Q: The target is a GIY-YIG nuclease family protein from an unclassified Methyloligella, possibly a single domain of it: MSGGWVYVLTNKPNGILYTGVTADLSRRVWQHRSGLSAYFTKRYSLNRLVWCEFHESIEAAIQKERNMKHWPRTWKVRLVLAMNPDWDDLYETINQ

The starting binder is a nanobody, numbered sequentially along its chain: EVQLVESGGGLVQAGGSLRLSCVASGIDVRTSLIAWYRQPPGNERDWVATIVTGVIVYADSVKGRFTVSRDNAKNTLYLQMNSLEPEDTATYYCWDFYNDIWGQGTLVTVSS

Predicted structure:
Amino acid sequence: MSGGWVYVLTNKPNGILYTGVTADLSRRVWQHRSGLSAYFTKRYSLNRLVWCEFHESIEAAIQKERNMKHWPRTWKVRLVLAMNPDWDDLYETINQ
Amino acid sequence: EVQLVESGGGLVQAGGSLRLSCVASGIDVRTSLIAWYRQPPGNERDWVATIVTGVIVYADSVKGRFTVSRDNAKNTLYLQMNSLEPEDTATYYCWDFYNDIWGQGTLVTVSS
């Protein structure tokens, strides 16, 4: 079983946060940026990748994502700032 | 007990290079969120770079000059600093997000 990514999207720095999980981060984020995403993320233009973390098993990634969806917003913001204080779009970073 | 120990700092001339080490114990660098910060004399700590599994993010001021790497066998992070400038003078720290633990720091002085 391949690994997986847990990730966070936003529409703007310190904006609306969306947590997801995927086996293929580049393709999933491309789908969001291309408007081929689920209603909620498309409706609010959640296209900026601001945090991500690889897990060697997809099951671990799914569990992390479930946990994070229950985190207070302040914990998610703190996690994003730890990795990406400038709220840069990490899409190009993960494609290199 | 979680502990981070930086080393490799020193005096270097502008344009030079240094490699800093951050040796971790009590945590596994493979699964940690660890950042490098620096504190210039008389100033606040500034973010330099963060490594998490699968991705490294750099501050704009160091992109292309600094590189983070990891040696899993030694449980150690490295910060390779190239093309050093006097404004890179600072005490450099590593920080573990999940435990909120800082190392003691290692001083880097870049002269003229």
């Amino acid at each position: 079983m391949s690994g997986g990514w847990v990730y966070v999207l936003t529409n703007k720095p310190n904006g609306i946060l969306y947590t997801g999980v995927t086996a293929d981060l580049s393709r999933r984020v491309w789908q969001h940026r291309s408007g081929l995403s689920a209603y909620f993320t498309k409706r609010y233009s959640l296209n900026r990748l601001v945090w991500c973390e690889f897990h060697e098993s997809i099951e671990a990634a799914i569990q992390k994502e479930r946990n994070m969806k229950h985190w207070p917003r302040t914990w998610k913001v703190r996690l994003v700032l730890a990795m990406n204080p400038d709220w840069d779009d990490l899409y190009e970073t993960i494609n290199q | 007990e979680v502990q981070l120990v930086e080393s490799g700092g020193g005096l270097v001339q502008a344009g030079g290079s240094l490699r800093l080490s951050c040796v971790a114990s009590g945590i596994d660098v493979r699964t940690s969120l660890i950042a490098w910060y620096r504190q210039p004399p008389g100033n606040e700590r500034d973010w330099v770079a963060t490594i998490v599994t699968g991705v490294i993010v750099y501050a704009d001021s160091v992109k292309g000059r600094f590189t983070v790497s990891r040696d899993n066998a030694k449980n150690t992070l490295y910060l390779q600093m190239n093309s050093l400038e006097p404004e890179d003078t600072a005490t450099y720290y590593c920080w573990d997000f999940y435990n909120d633990i800082w190392g003691q720091g290692t001083l880097v002085t870049v002269s003229s």

Where do they meet?

A: The binder's CDR2 lies against target strand residues C52 to F54 and helical M83. CDR3 covers the target's helical R78, L79 and A82 and reaches E53 and K64, while the framework meets the loop around P85. All structures and binding outcomes here are computer predictions, not measurements.

Q: Take V to H at binder position 52 and Y to M at 98. The valine packs against target E53 and M83; the tyrosine hydrogen-bonds to target E53 and K64. Is binding preserved?

A: No, predicted binding falls sharply, with no reliable pose. Methionine lacks tyrosine's hydroxyl and histidine may crowd its site, but either could be responsible.

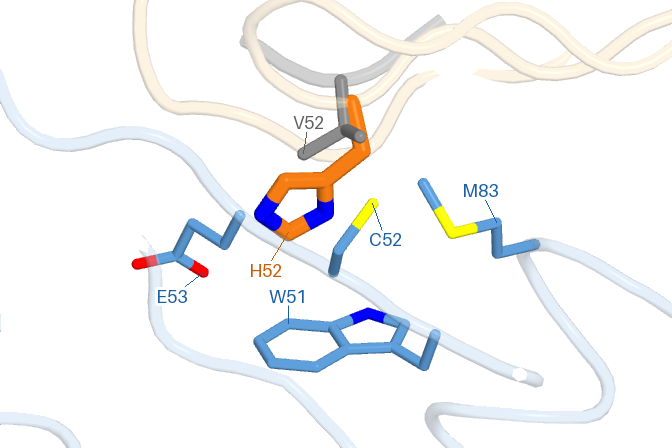
V to H at 52 near target C52, E53 and M83, with old side chain gray, new orange and target blue. Here and below, any dashes link polar atoms that lie close in one sampled model; the discussion ignores those that don't recur across predictions.

Q: G to E at 54 replaces a glycine that only grazes target W5 and F54. True or false: the binder now binds less well.

A: False; predicted binding is far better, making this the current lead. The glutamate packs on target F54, binder V55 gains target W5, and binder T53 changes how it hydrogen-bonds to the target F54 backbone. A side chain here probably covers aromatic surface that glycine leaves bare.

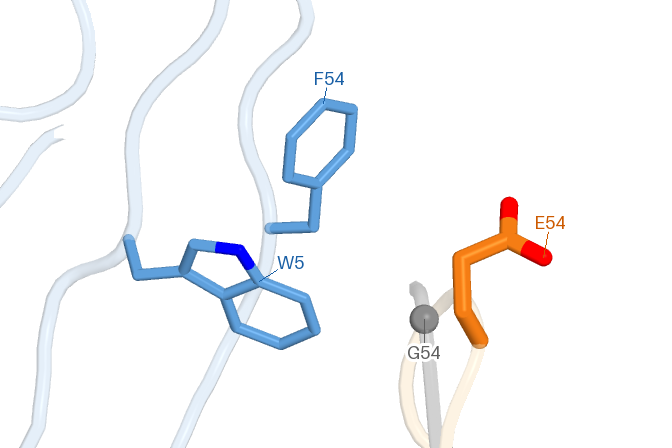
G to E at 54, beside target W5 and F54.

Q: The isoleucine at 56 only brushes target T93. How does I to Q there change affinity?

A: It lowers predicted affinity. Glutamine is just as peripheral, and polar contacts even appear elsewhere, so the contacts don't explain the loss.

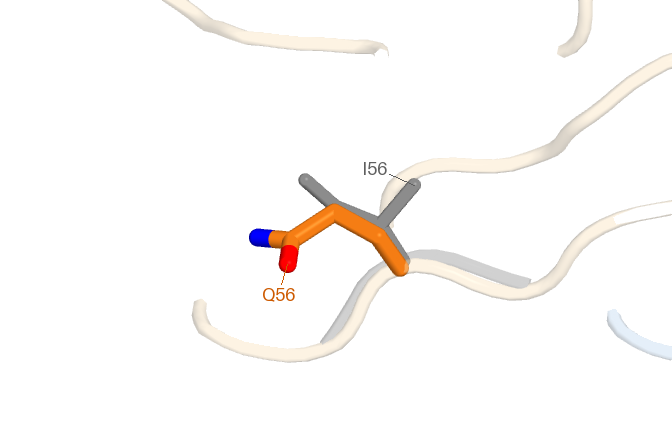
I to Q at 56, with no target residue close enough to draw.

Q: Up, down or flat for V to P at 55, where valine packs on target W5, C52 and M83?

A: Far down in the prediction, with no dependable pose. Proline restricts the backbone and removes an amide hydrogen, which may distort CDR2.

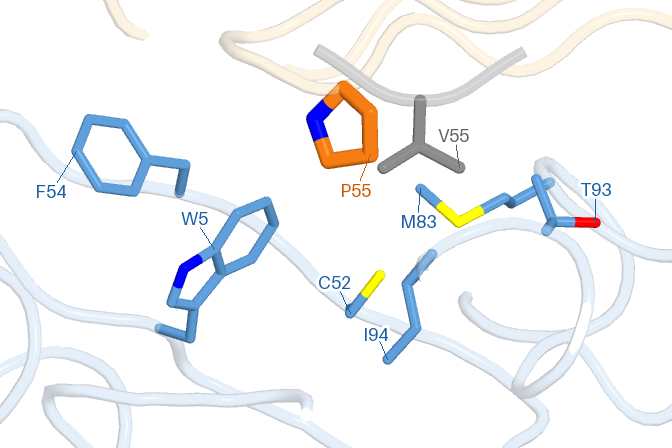
V to P at 55, near target W5, C52 and M83.

Q: Consider V to S at 52, T to D at 53 and Y to W at 98. Besides the valine's packing and tyrosine's hydrogen bonds, this changes a threonine that packs on target F54 and bonds to its backbone. Is binding preserved?

A: No, it is predicted to be much weaker, and the pose is uncertain. Three contact residues change together, so the cause is unresolved.

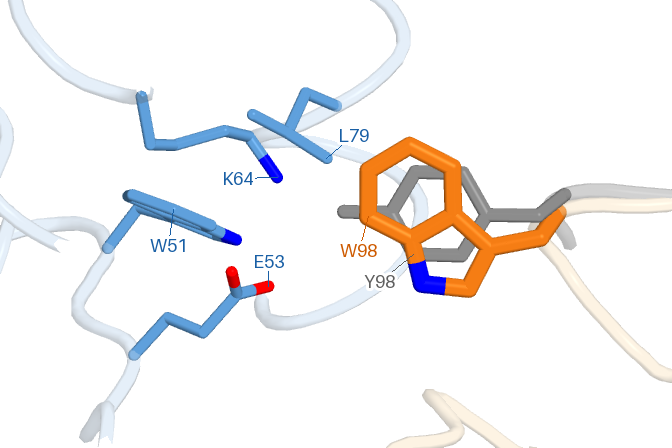
Y to W at 98, overlaid on the earlier pose near target E53 and K64.

Q: Next are T to Q at 50, F to Y at 97 and Y to F at 98. The threonine bonds to the target's A82 backbone and packs on M83; the phenylalanine contacts target W75, R78, L79 and A82. True or false: this binds less well than the current lead.

A: True, far less well by prediction, with no settled pose. Losing the hydroxyl that probably reaches target E53 and K64 could matter, as could either other substitution.

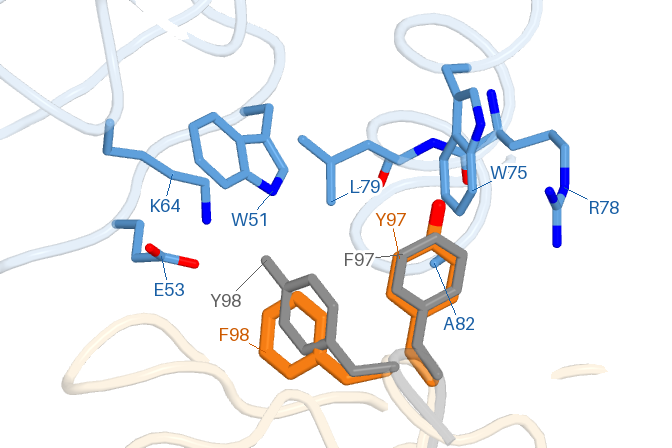
F to Y at 97 and Y to F at 98, overlaid on the earlier pose near target E53, K64 and L79.

Q: How does T to F at 50 alone, against target A82 and M83, change affinity?

A: Predicted affinity drops steeply, and no convincing pose emerges. The ring cannot supply threonine's hydrogen bond and is probably too large.

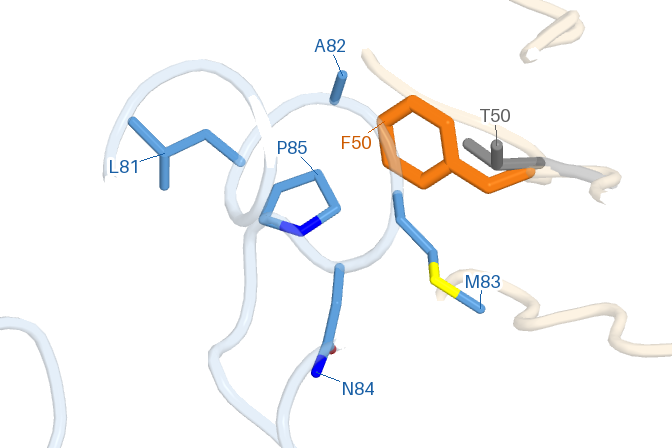
T to F at 50, overlaid on the earlier pose near target A82 and M83.

Q: Up, down or flat for V to P at 52, I to V at 56 and V to A at 57? The two valines share target M83, and the second also touches L90; the isoleucine is marginal.

A: Far down, the prediction says, without a trustworthy pose. Proline may bend the loop while alanine gives up hydrophobic contact.

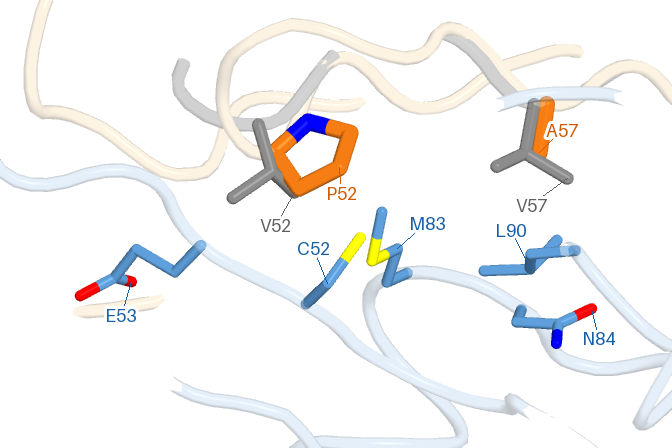
V to P at 52 and V to A at 57, overlaid on the earlier pose near target E53, M83 and L90.

Q: Does binding survive T to V at 50, V to A at 57 and Y to W at 98? The old residues meet target A82, M83, L90, E53 and K64.

A: It is predicted to weaken greatly, leaving the pose unresolved. Valine has threonine's shape without its hydroxyl, but this design cannot isolate that difference.

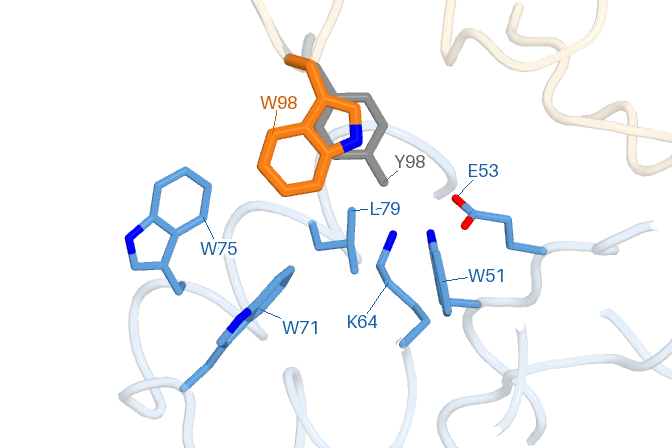
Y to W at 98, overlaid on the earlier pose near target W51, E53 and K64.

Q: Take V to S at 52, W to F at 95 and F to E at 97. The valine meets target E53 and M83, and both aromatics rest on target A82. True or false: binding weakens.

A: True; the predicted loss is large, with no reliable pose. Placing a charge against target L79 and A82 is one plausible cost.

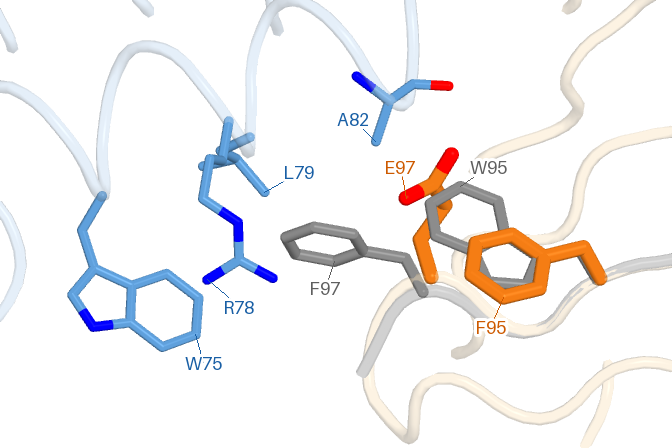
W to F at 95 and F to E at 97, overlaid on the earlier pose near target R78, L79 and A82.

Q: What do L to F at 33 and E to I at 54 do to affinity? The leucine touches target A82, and the glutamate target F54.

A: They raise predicted affinity, and this becomes the current lead. The phenylalanine spans target W51, L79, A82 and M83, the isoleucine covers target W5 and F54, and binder R30 gains a salt bridge to target E56. Fuller hydrophobic packing is the likely reason, though the credit cannot be divided.

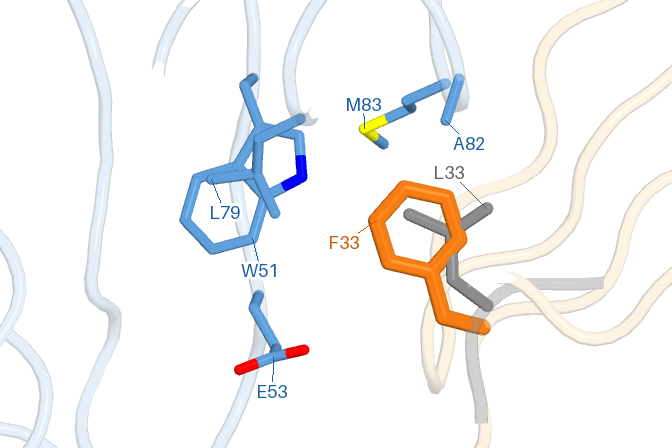
L to F at 33, near target W51, L79, A82 and M83.

Q: Up, down or flat for Y to R at 98? The tyrosine packs on target E53 and bonds to both E53 and K64.

A: Sharply down in the prediction, with no credible pose. Arginine might suit the glutamate, but it may repel the lysine and lacks the aromatic ring.

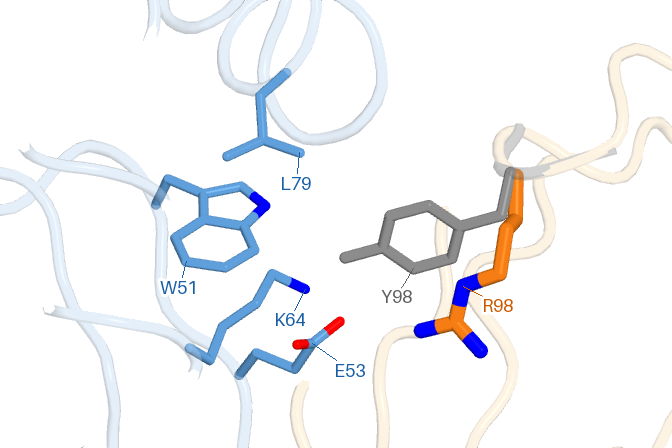
Y to R at 98, overlaid on the earlier pose near target E53 and K64.

Q: Is binding preserved with T to I at 53, V to Y at 57 and Y to D at 98? These replace contacts with target F54, M83, L90, E53 and K64.

A: No, computed binding is far poorer and the pose uncertain. Aspartate may repel target E53, though lost hydrogen bonds or added bulk could also explain it.

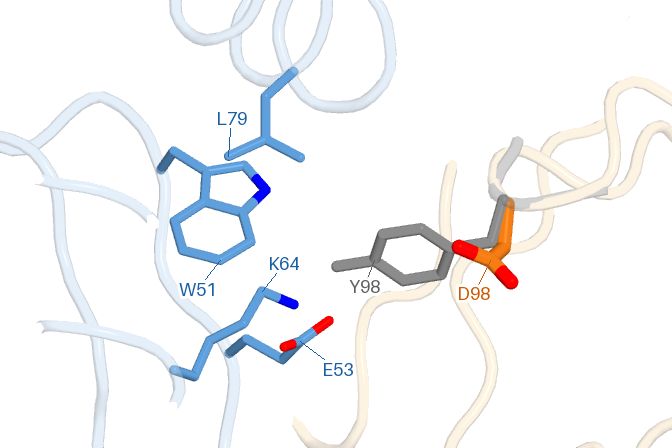
Y to D at 98, overlaid on the earlier pose near target E53 and K64.

Q: F to L at 33 changes the ring lying across target W51, L79, A82 and M83, and T to G at 53 changes the residue bonded to target F54. True or false: binding weakens.

A: True, by a wide predicted margin. Leucine keeps only target A82 and M83, glycine makes no steady contact, and binder positions 30, 52 and 54 lose contacts too. CDR2 probably loosens, although both substitutions may contribute.

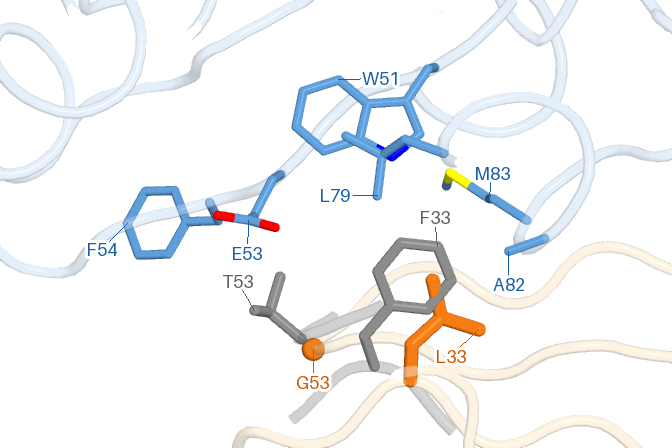
F to L at 33 and T to G at 53, near target W51, F54, L79 and M83.

Q: How does R to K at 30, the partner of target E56, change affinity?

A: Predicted affinity is about the same, and the current lead stays. Lysine keeps the salt bridge, so either positive side chain seems adequate.

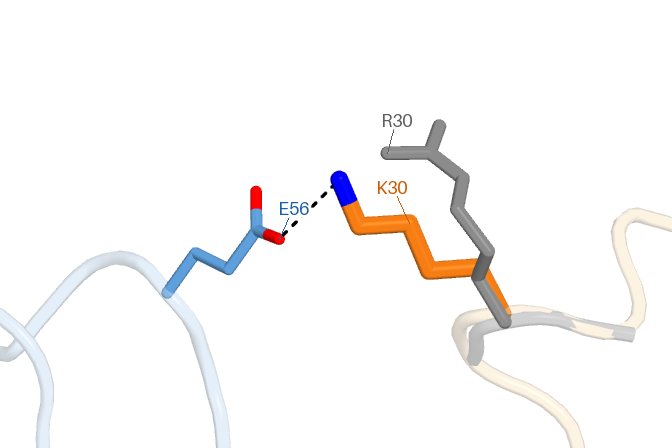
R to K at 30, beside target E56.

Q: Up, down or flat for T to Q at 50, V to L at 52 and F to I at 97? The first two share target M83; the ring covers target R78, L79 and A82.

A: Well down in the prediction, with no dependable pose. Two longer side chains may crowd target M83, but the lost ring could matter too.

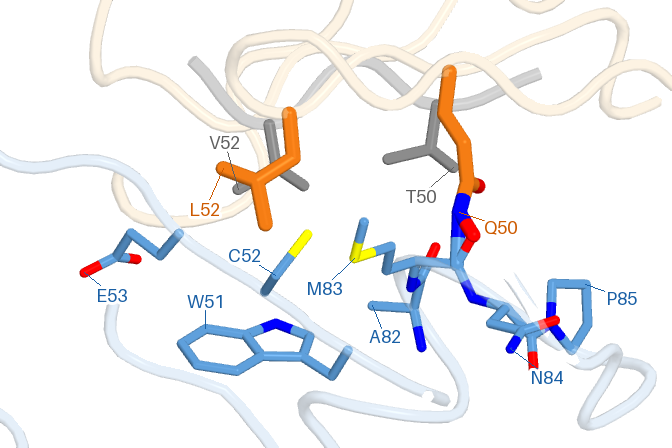
T to Q at 50 and V to L at 52, near target E53, A82 and M83.

Q: Consider T to A at 31, V to N at 52 and I to L at 54. The threonine has no steady contact, the valine packs on target E53 and M83, and the isoleucine on target W5 and F54. Is binding preserved?

A: Preserved and improved in the prediction, so this becomes the current lead. Asparagine keeps the packing and adds hydrogen bonds to target E53 and the C52 backbone. Leucine keeps isoleucine's partners, alanine makes no steady contact, and binder R30 loses its salt bridge. The new bonds plausibly explain the gain, but no design isolates them.

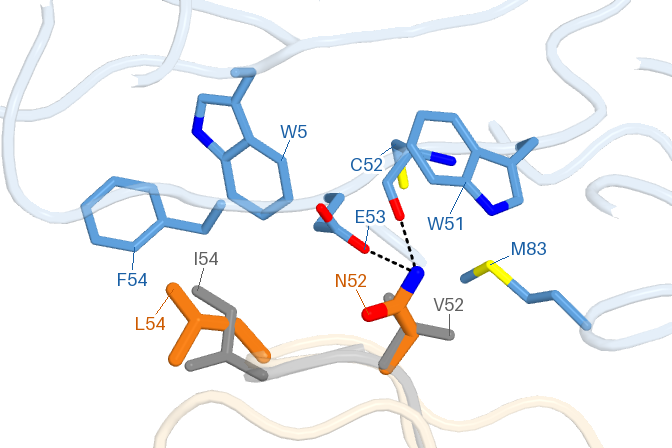
V to N at 52 and I to L at 54, near target W5, C52, E53 and F54.

Q: Take V to L at 55, which contacts target W5, C52 and M83, and Y to L at 98, which contacts target E53, K64 and L79. True or false: binding weakens.

A: True; it is modelled as much weaker, without a settled pose. Leucine may fit poorly at 55 and cannot make the side-chain hydrogen bonds at 98.

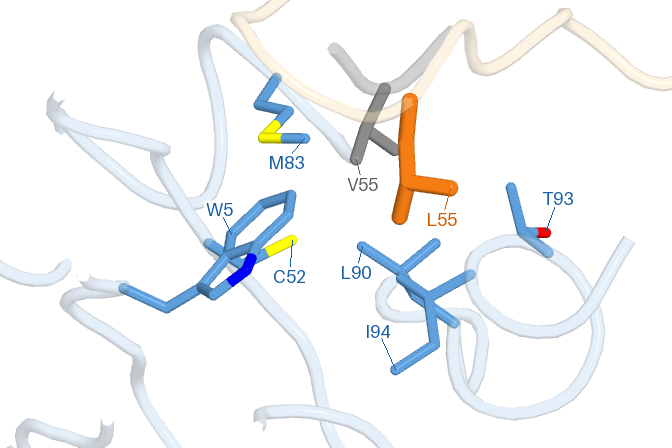
V to L at 55, overlaid on the earlier pose near target W5, C52 and M83.

Q: How does T to N at 50, where threonine bonds to the target's A82 backbone and packs on M83, change affinity?

A: Predicted affinity falls steeply, with no reliable pose. Polarity alone seems insufficient; threonine's shape and hydroxyl placement probably both count.

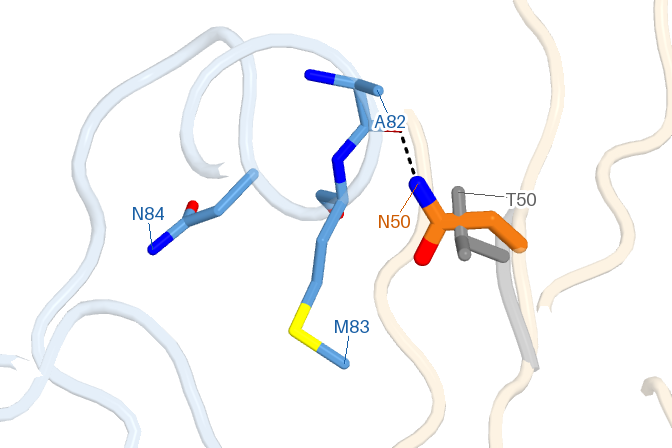
T to N at 50, near target A82, M83 and N84.

Q: Which design is best overall?

A: The one carrying A31, F33, N52 and L54, with a confidently modelled interface and far better predicted binding than the start: EVQLVESGGGLVQAGGSLRLSCVASGIDVRASFIAWYRQPPGNERDWVATINTLVIVYADSVKGRFTVSRDNAKNTLYLQMNSLEPEDTATYYCWDFYNDIWGQGTLVTVSS

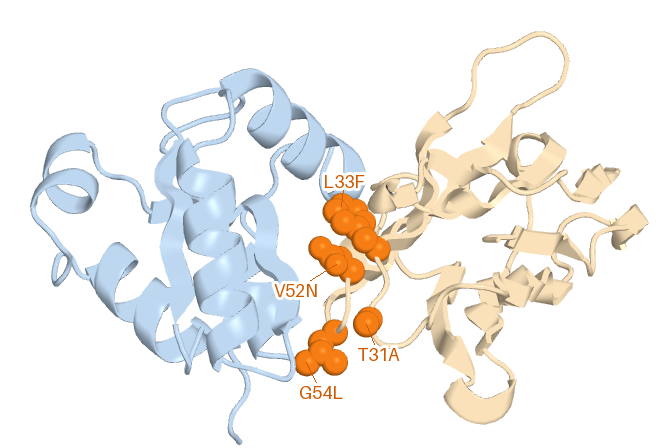
The final complex, target pale blue and binder pale orange, with side chains changed from the start as orange spheres.

Q: What does this target want from a binder?

A: The predictions favor hydrophobic cover with well-placed hydrogen bonds. Binder F33, W95 and F97 put aromatics around target A82, V55 and V57 flank target M83, and position 54 favors a side chain such as leucine over glycine against target W5 and F54. Binder T50, N52 and T53 bond to the target's backbone, while Y98 bridges target E53 and K64. The salt bridge from position 30 appears dispensable.

The predictions argue against phenylalanine or asparagine at 50, proline at 55, glutamine at 56 and arginine at 98. Every design replacing binder T50, T53, V55, V57, F97 or Y98 fares far worse, though for 53, 57 and 97 that evidence comes only from combined substitutions.